# Substitutions in a minibinder against a fungal sulfurtransferase

A tryptophan, the only one in the site, lies beside a cluster of hydrophobic side chains on the target, a sulfurtransferase from leotiomyceta. The site continues across an exposed strand edge and onto helices bearing both nonpolar and positively charged residues.

Target sequence: MTESPDPNRIIIDVRESPELSQTGHIPGAQHIPIQSSPDFAFLPAPEFESRFGFPKPTKDQEVIFYCKAGVRSRAAAKLAIQAGDFGGRVGEFPGSWIEWEGKGGKADRPG

Starting minibinder, 86 residues: GPEEEEDAMEDLIAFARDAAKNSPSARKALKRVEKEIKKDPEARKKAKVTEEPVPLPGGIPVPVRYYSGSFYKKYVLLIIKALLNQ

Here is the predicted structure of the unmutated complex.
């Protein structure tokens, strides 16, 4: 399986599914396709979990969004902050997949 | 680290324009929201931003920008509605 991630730090890939199929994703990252689900941060917790397969982040958890090049993930972070109940600290990795790949970061693949 | 300020609405609008680019109805709805944002001085509030190195899996440090501050949920919800209803 993946390594044991920090339980208080949730990394979220906000690219659409075909992008993850092509490149893989950061190990342990969760997936929210933001263009398909721009309402993600405003969903009640049961609906969020049903749709994305993991619990809605709580105030005790830090959330870090990334995408391909930092544009979508910056929007995701700002959507999460506006909801007010999506995680505790909220941030994004501006270099995103492009920087991760360039630094030799490992890719976990869905298939 | 040191705090910066950044326009929250500009980034959301840019994201929304790209997401709506292939839907004439979504583009039209978004254009109406943009007009309302332009007329409202309160929509220009900025997010506070700090940047820190964070170790991601494998211990690889990456810069992470953390956001805080108040925003205008009203316009965010209107943008979301434009994207979902079209």
């Amino acid at each position: 399986m993946t390594e044991s991630p920090d339980p208080n730090r949730i990394i979220i890939d906000v690219r659409e599914s075909p992008e993850l199929s092509q490149t893989g994703h950061i190990p342990g990252a969760q997936h929210i396709p933001i263009q398909s689900s721009p309402d993600f941060a405003f969903l009640p917790a049961p609906e969020f979990e049903s749709r994305f397969g993991f619990p809605k982040p709580t105030k005790d958890q830090e959330v870090i969004f990334y995408c391909k090049a930092g544009v979508r993930s910056r929007a995701a972070a700002k959507l999460a902050i506006q909801a007010g109940d999506f995680g505790g600290r909220v941030g994004e990795f501006p270099g995103s997949w492009i920087e991760w790949e360039g630094k030799g970061g490992k890719a976990d693949r869905p298939g | 680290g040191p705090e910066e300020e950044e326009d929250a609405m500009e980034d959301l609008i840019a994201f929304a324009r790209d997401a709506a680019k292939n839907s004439p109805s979504a583009r039209k709805a978004l254009k109406r929201v943009e007009k309302e944002i332009k007329k409202d001085p309160e929509a220009r509030k900025k997010a506070k931003v700090t940047e820190e190195p964070v170790p991601l899996p494998g211990g690889i440090p990456v810069p992470v920008r953390y956001y805080s501050g108040s925003f205008y949920k009203k316009y965010v919800l209107l943008i979301i509605k434009a994207l979902l209803n079209q």

The binder's third strand pairs with the target's backbone at Val90 and Glu92. Its first helix faces target Arg74, Lys78 and Leu79, and its third covers target Pro38 and Phe42. All structures and outcomes described here are computational predictions, not measurements. Each design is built on, and compared with, the best design so far, initially the starting sequence.

## Val64 to Pro

Binder Val64, in the third strand, packs against target Ile64 and Gly91. Proline here brings a large predicted loss. It keeps the contact with target Ile64 and trades Gly91 for Phe93, while binder Pro57 leaves its hydrophobic patch. Proline lacks an amide hydrogen and restricts the backbone, so it probably distorts the strand and the preceding loop.

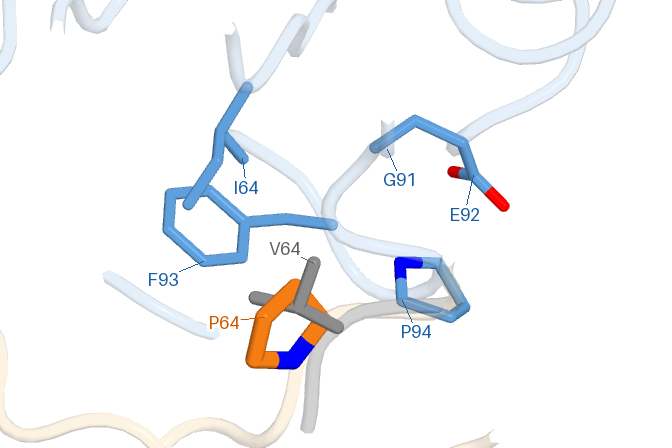
Val64 to Pro near target Ile64, Gly91 and Phe93, with the old side chain gray, the new one orange and target residues blue. Here and below, any dashes link polar atoms that lie close in one sampled model; some don't hold up in repeat predictions, and the text doesn't count them.

## Leu77 to Gly

In the binder's third helix, Leu77 rests on target Phe42. With glycine, the design underperforms in silico by a wide margin. The new residue only grazes target Gln82, and binder Leu12 loses target Ala75 and Leu79. Glycine both uncovers an aromatic surface and favors helices poorly, either of which could explain the loss.

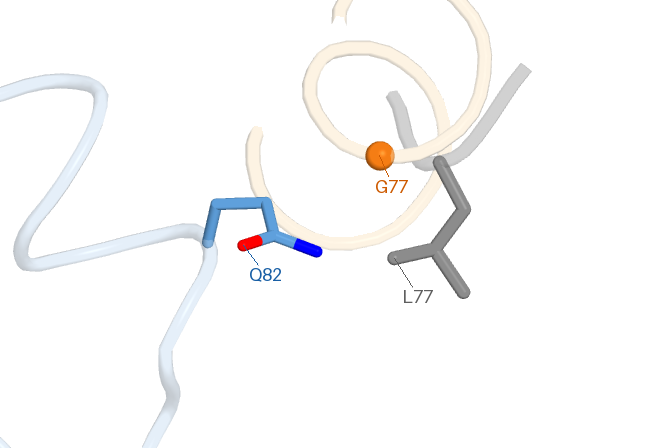
Leu77 to Gly near target Gln82, with the old binder overlaid on the new pose.

## Pro57 to Gly

The binder's loop residue Pro57 contacts target Ile11, Ile26 and Pro27. Glycine leaves the prediction essentially unchanged and is not kept. It makes little contact itself, but binder Leu56 now reaches target Ile26 and binder Val62 reaches target Trp100, which may compensate.

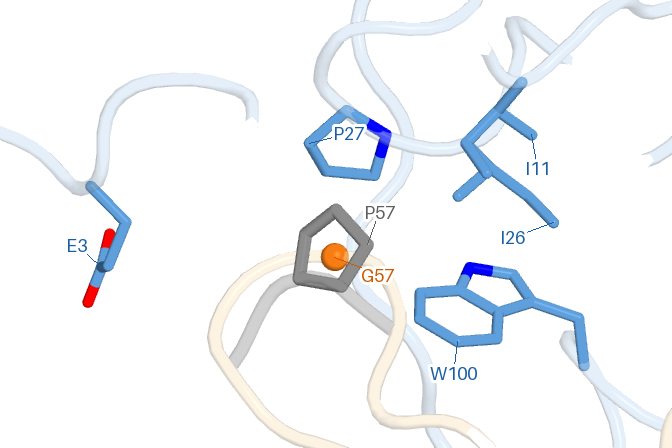
Pro57 to Gly with target Ile11, Ile26, Pro27 and Trp100.

## Tyr66 to Asp and Val76 to Tyr

Binder Tyr66 hydrogen-bonds to target Glu62 and lies against Arg89 and Gly91, while binder Val76 touches target Phe42 and Gln82. Replacing both gives a large predicted loss, and the complex can no longer be modelled reliably. Aspartate might repel target Glu62, and tyrosine might crowd the helical interface, but their effects cannot be separated.

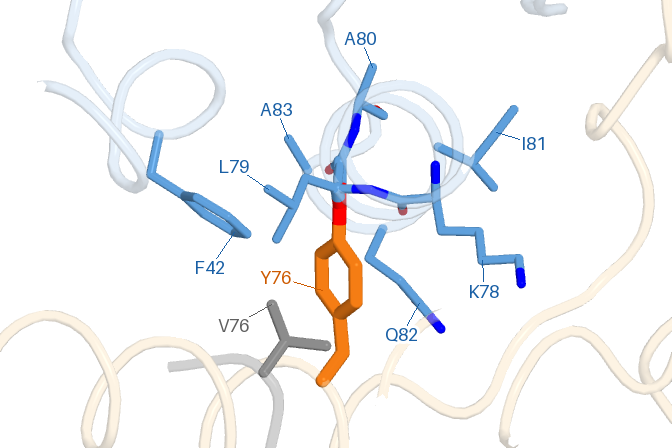
Val76 to Tyr with target Phe42, Leu79 and Gln82.

## Ile80 to Lys and Leu83 to Phe

On the binder's third helix, Ile80 spans target Pro38, Asp39, Phe42 and Leu79, and Leu83 meets Pro38. The substituted design underperforms heavily in silico. Lys80 retains only target Phe42, whereas Phe83 stays on Pro38. Placing a charge in a largely nonpolar patch is a plausible cause, although neither substitution is examined alone.

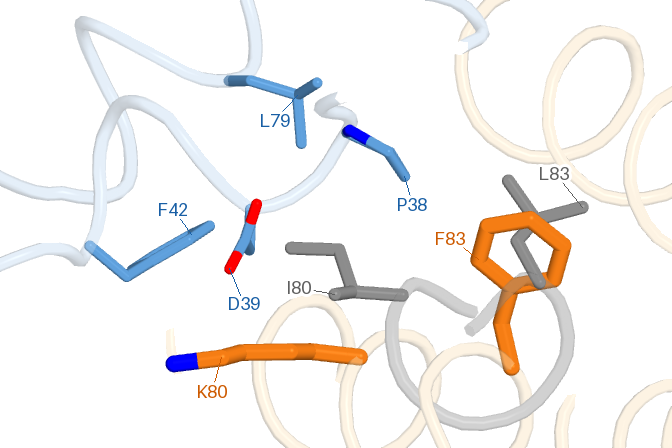
Ile80 to Lys and Leu83 to Phe with target Pro38, Asp39, Phe42 and Leu79.

## Asp11 to Glu and Lys73 to Met

Binder Asp11 packs against and forms salt bridges with target Arg74 and Lys78. Binder Lys73 contacts target Phe42 and Ala83 and makes a backbone hydrogen bond to Gln82. The result is a predicted loss. Glu11 preserves the salt bridges but no longer packs on Lys78, and Met73 touches Phe42 and Gln82 without the hydrogen bond. Either change in fit could be responsible.

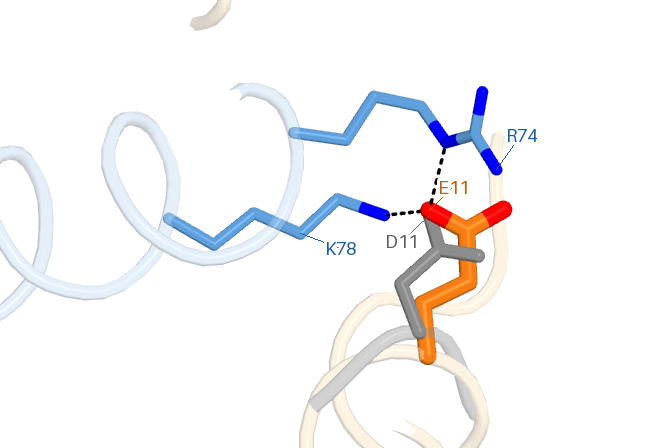
Asp11 to Glu with target Arg74 and Lys78.

## Leu77 to Lys

Here binder Leu77, which lies on target Phe42, becomes lysine. The design performs about as well as the starting sequence in silico, and leucine stays. Lysine still reaches Phe42, presumably through its hydrocarbon stem. Set against the glycine result, this suggests that the position needs a substantial, helix-compatible side chain but tolerates a charged tip.

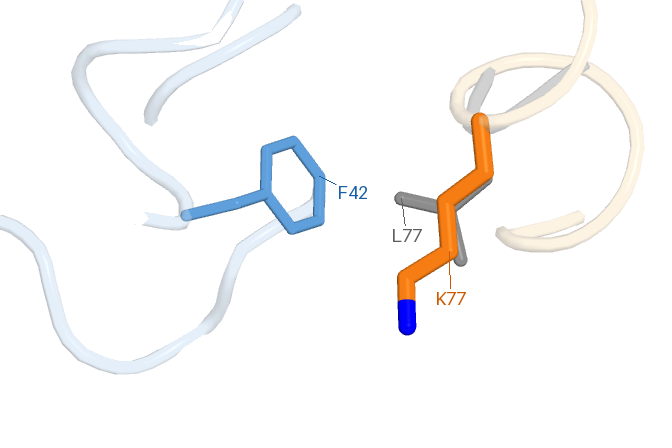
Leu77 to Lys with target Phe42.

## Val64 to Ile

Binder Val64, against target Ile64 and Gly91, is lengthened to isoleucine. No appreciable predicted change follows, and valine is retained. The larger side chain adds target Glu92 and Phe93, but binder Leu56 loses Phe93. Unlike proline, both branched residues suit a strand, which probably matters more than their size.

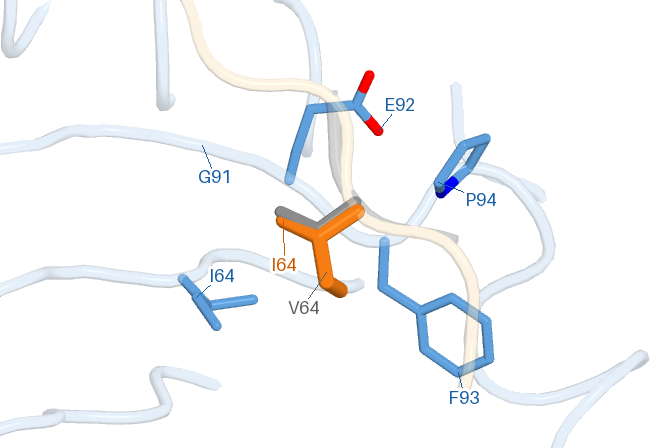
Val64 to Ile with target Ile64, Gly91, Glu92 and Phe93.

## Phe71 to Asn

Phe71, in a binder loop, packs against target Ile81 and Gln82. Asparagine yields a predicted gain and is carried forward. It scarcely touches Gln82, yet contacts appear elsewhere: binder Asp18 hydrogen-bonds to target Gln35, and binder Ile60 and Val76 reach target Lys103 and Leu79, respectively. Removing the ring may let the binder settle better, though the local contacts do not explain the gain.

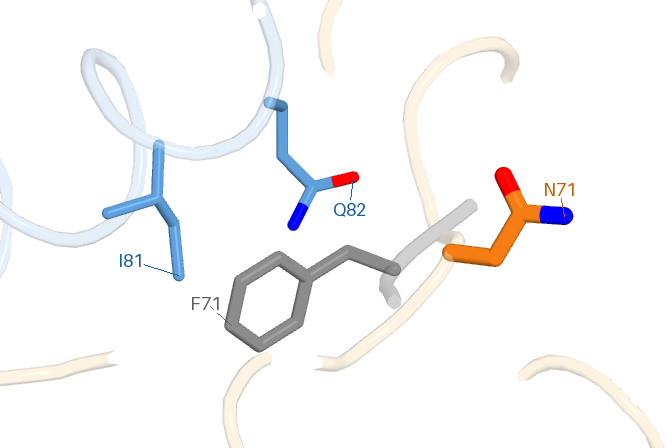
Phe71 to Asn with target Ile81 and Gln82.

## Leu12 to Lys

From the binder's first helix, Leu12 contacts target Ala75, Lys78 and Leu79. Lysine underperforms the best design so far in silico. It finds no stable partner, the pose shifts, and the salt bridges from binder Glu6 to target Lys78 and binder Asp11 to target Arg74 disappear. A positive charge is probably ill suited to a nonpolar patch flanked by basic residues.

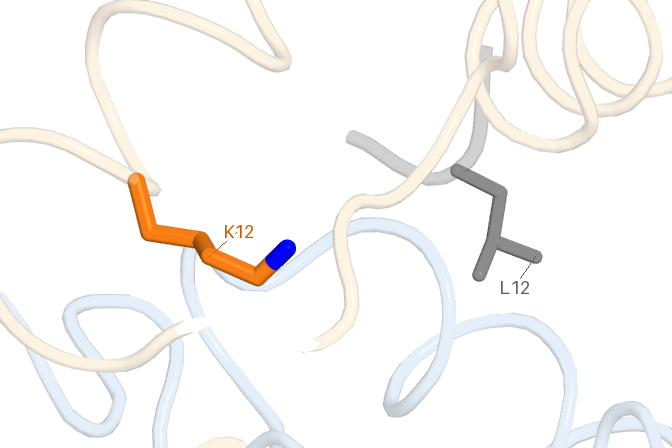
Leu12 to Lys, with the old binder overlaid on the new pose and no target residue close enough to draw.

## Tyr67 to Lys and Lys73 to Pro

Binder Tyr67 packs against target Ala77, Lys78, Ile81 and Glu92, hydrogen-bonds to Glu92 and pairs with the backbone of Val90. Binder Lys73 touches target Phe42 and makes a backbone hydrogen bond to Gln82. Together the substitutions are neutral in silico, and neither is kept. Lys67 preserves the backbone pairing and forms a salt bridge with Glu92, perhaps offsetting the lost aromatic packing. Pro73 keeps Phe42 but drops the hydrogen bond, so that bond appears dispensable here.

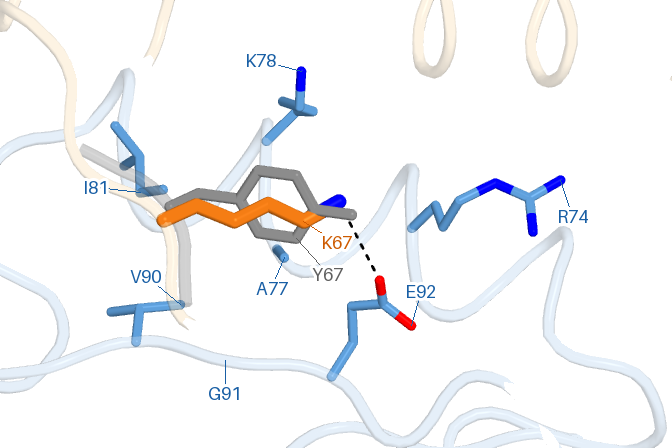
Tyr67 to Lys with target Ala77, Lys78, Ile81, Val90 and Glu92.

## Ala47 to Met

Ala47, in the binder's second strand, has no consistent contact with the target. With methionine, the design outperforms the best design so far in silico and replaces it. Met47 reaches target Lys78, Ile81 and Gln82, and binder Lys73 exchanges its hydrogen bond to Gln82 for one to the backbone of target Ala83. The long, flexible side chain likely helps by covering nonpolar surface that alanine cannot reach, including Ile81, which binder Phe71 once touched.

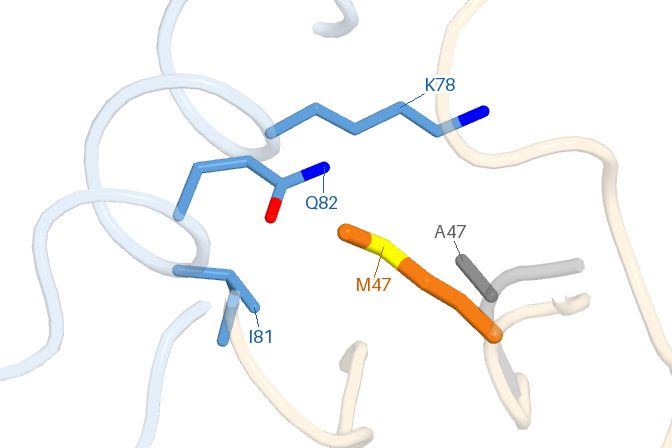
Ala47 to Met with target Lys78, Ile81 and Gln82.

## Met9 to Phe

Met9, in the binder's first helix, only brushes target Gln82. Phenylalanine produces neither a predicted gain nor a loss and is set aside. The ring does pack on Gln82, but covering this polar side chain seems to add little.

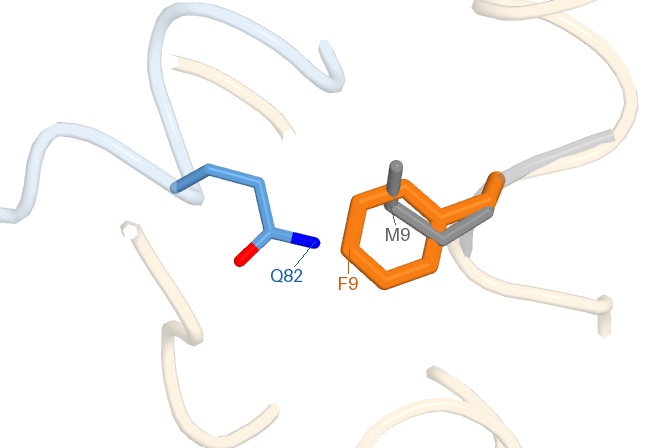
Met9 to Phe with target Gln82.

## Met9 to Phe and Glu51 to Lys

Binder Met9, marginally touching target Gln82, again becomes phenylalanine, now alongside a charge reversal at binder Glu51, which has no steady target partner. The design comes out level with the best design so far in silico and is not adopted. Phe9 meets Gln82 as before, and Lys51 makes no lasting contact, which probably explains why its charge matters so little.

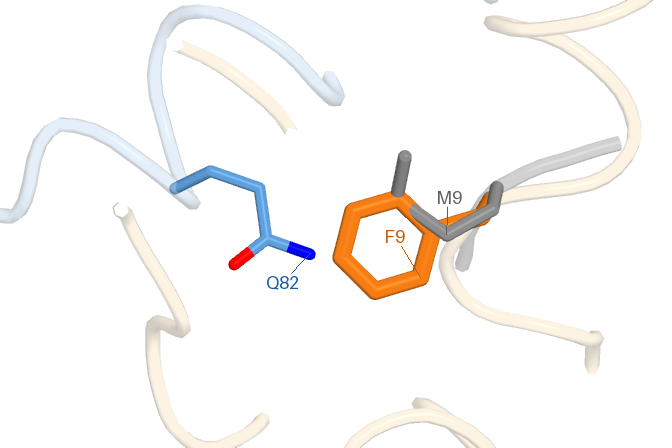
Met9 to Phe, from the paired substitution, with target Gln82.

## Leu12 to Ile and Pro55 to Glu

Binder Leu12 sits against target Ala75, Lys78 and Leu79, while Pro55, in the binder's second strand, makes only glancing contact with target Arg9. The pair delivers a predicted gain, and both are carried forward. Ile12 keeps Lys78 and Leu79 but gives up Ala75, and binder Phe15 gains target Pro38. Glu55 remains barely in contact with Arg9, forming no salt bridge. Isoleucine may reseat the helix, or removing proline may relax the strand; neither can be credited alone.

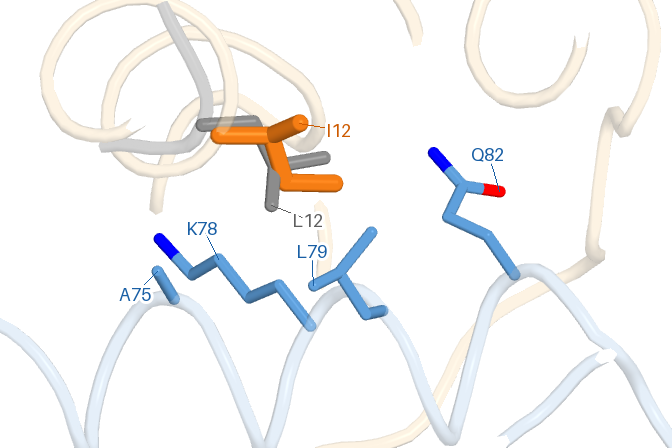
Leu12 to Ile with target Ala75, Lys78, Leu79 and Gln82.

## Val76 to Glu

Binder Val76 lies between target Phe42 and Gln82. Glutamate causes a predicted loss, even though it keeps these contacts, reaches target Leu79 and hydrogen-bonds to Gln82. Partly burying a carboxylate beside hydrophobic residues probably costs more than the hydrogen bond returns.

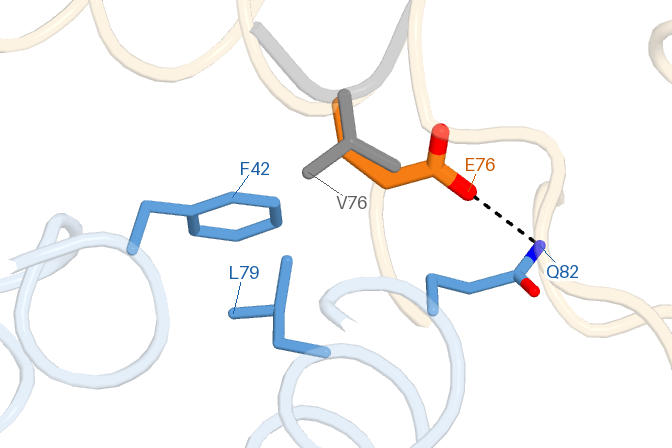
Val76 to Glu with target Phe42, Leu79 and Gln82.

## Ala8 to Met

Ala8, in a binder loop, lightly touches target Lys78 and Gln82. Methionine makes no real difference in silico, so alanine remains. Met8 packs on Gln82, but binder Met47 loses that residue and binder Asn71 loses target Gly84, suggesting that contact is merely redistributed.

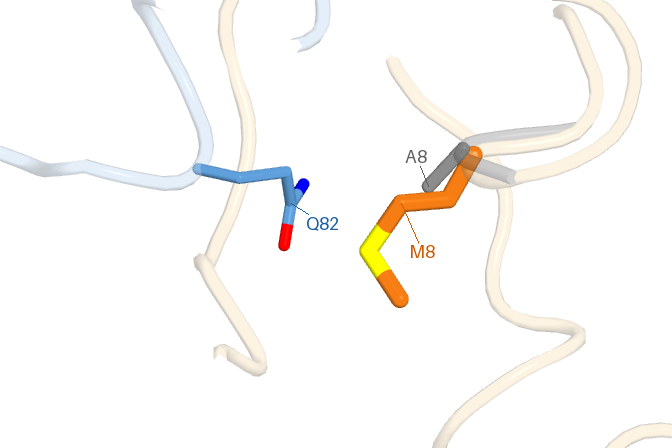
Ala8 to Met with target Gln82.

## The resulting design

The best design overall combines Phe71 to Asn, Ala47 to Met, Leu12 to Ile and Pro55 to Glu. It shows a large predicted gain over the start, and its interface is modelled with confidence.

Final sequence: GPEEEEDAMEDIIAFARDAAKNSPSARKALKRVEKEIKKDPEARKKMKVTEEPVELPGGIPVPVRYYSGSNYKKYVLLIIKALLNQ

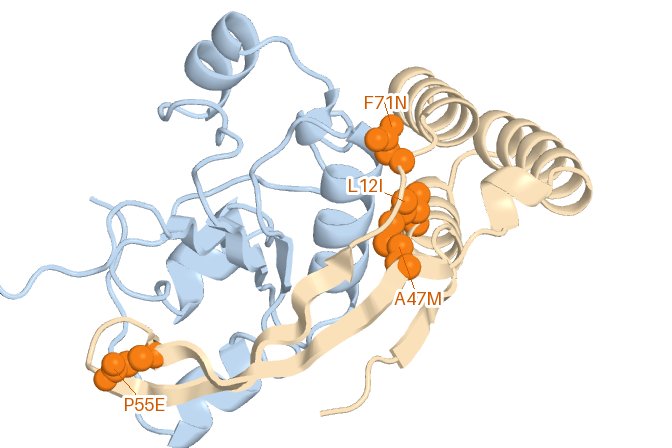
The final complex, with the target pale blue, the binder pale orange and the side chains that differ from the start as orange spheres.

## What the predictions favor

Along the target's strand edge, the predictions favor a regular binder strand, with valine or isoleucine at position 64 and backbone pairing through positions 65 and 67. Binder Tyr66 against target Glu62, and binder Leu56 and Ile60 against target Trp100, persist in the final model, although their individual contributions are not established.

On the target's helices, the favored binder places a branched hydrophobic residue at position 12 against Leu79, a methionine at 47 against Ile81, and a small polar residue at loop position 71. It keeps the acidic Glu6 and Asp11 facing the target's basic Arg74 and Lys78. Around target Phe42, it retains nonpolar residues at 76 and 80 and a side chain at 77 long enough to reach the ring.

The predictions argue against proline at binder position 64, glycine at 77, lysine at 12, glutamate at 76 and, less certainly, lysine at 80. Extra bulk at 8 or 9 brings no predicted benefit. Added contacts alone are therefore a poor guide: the modelled interface favors covering the target's nonpolar surface while keeping charges where they can pair or remain in solvent.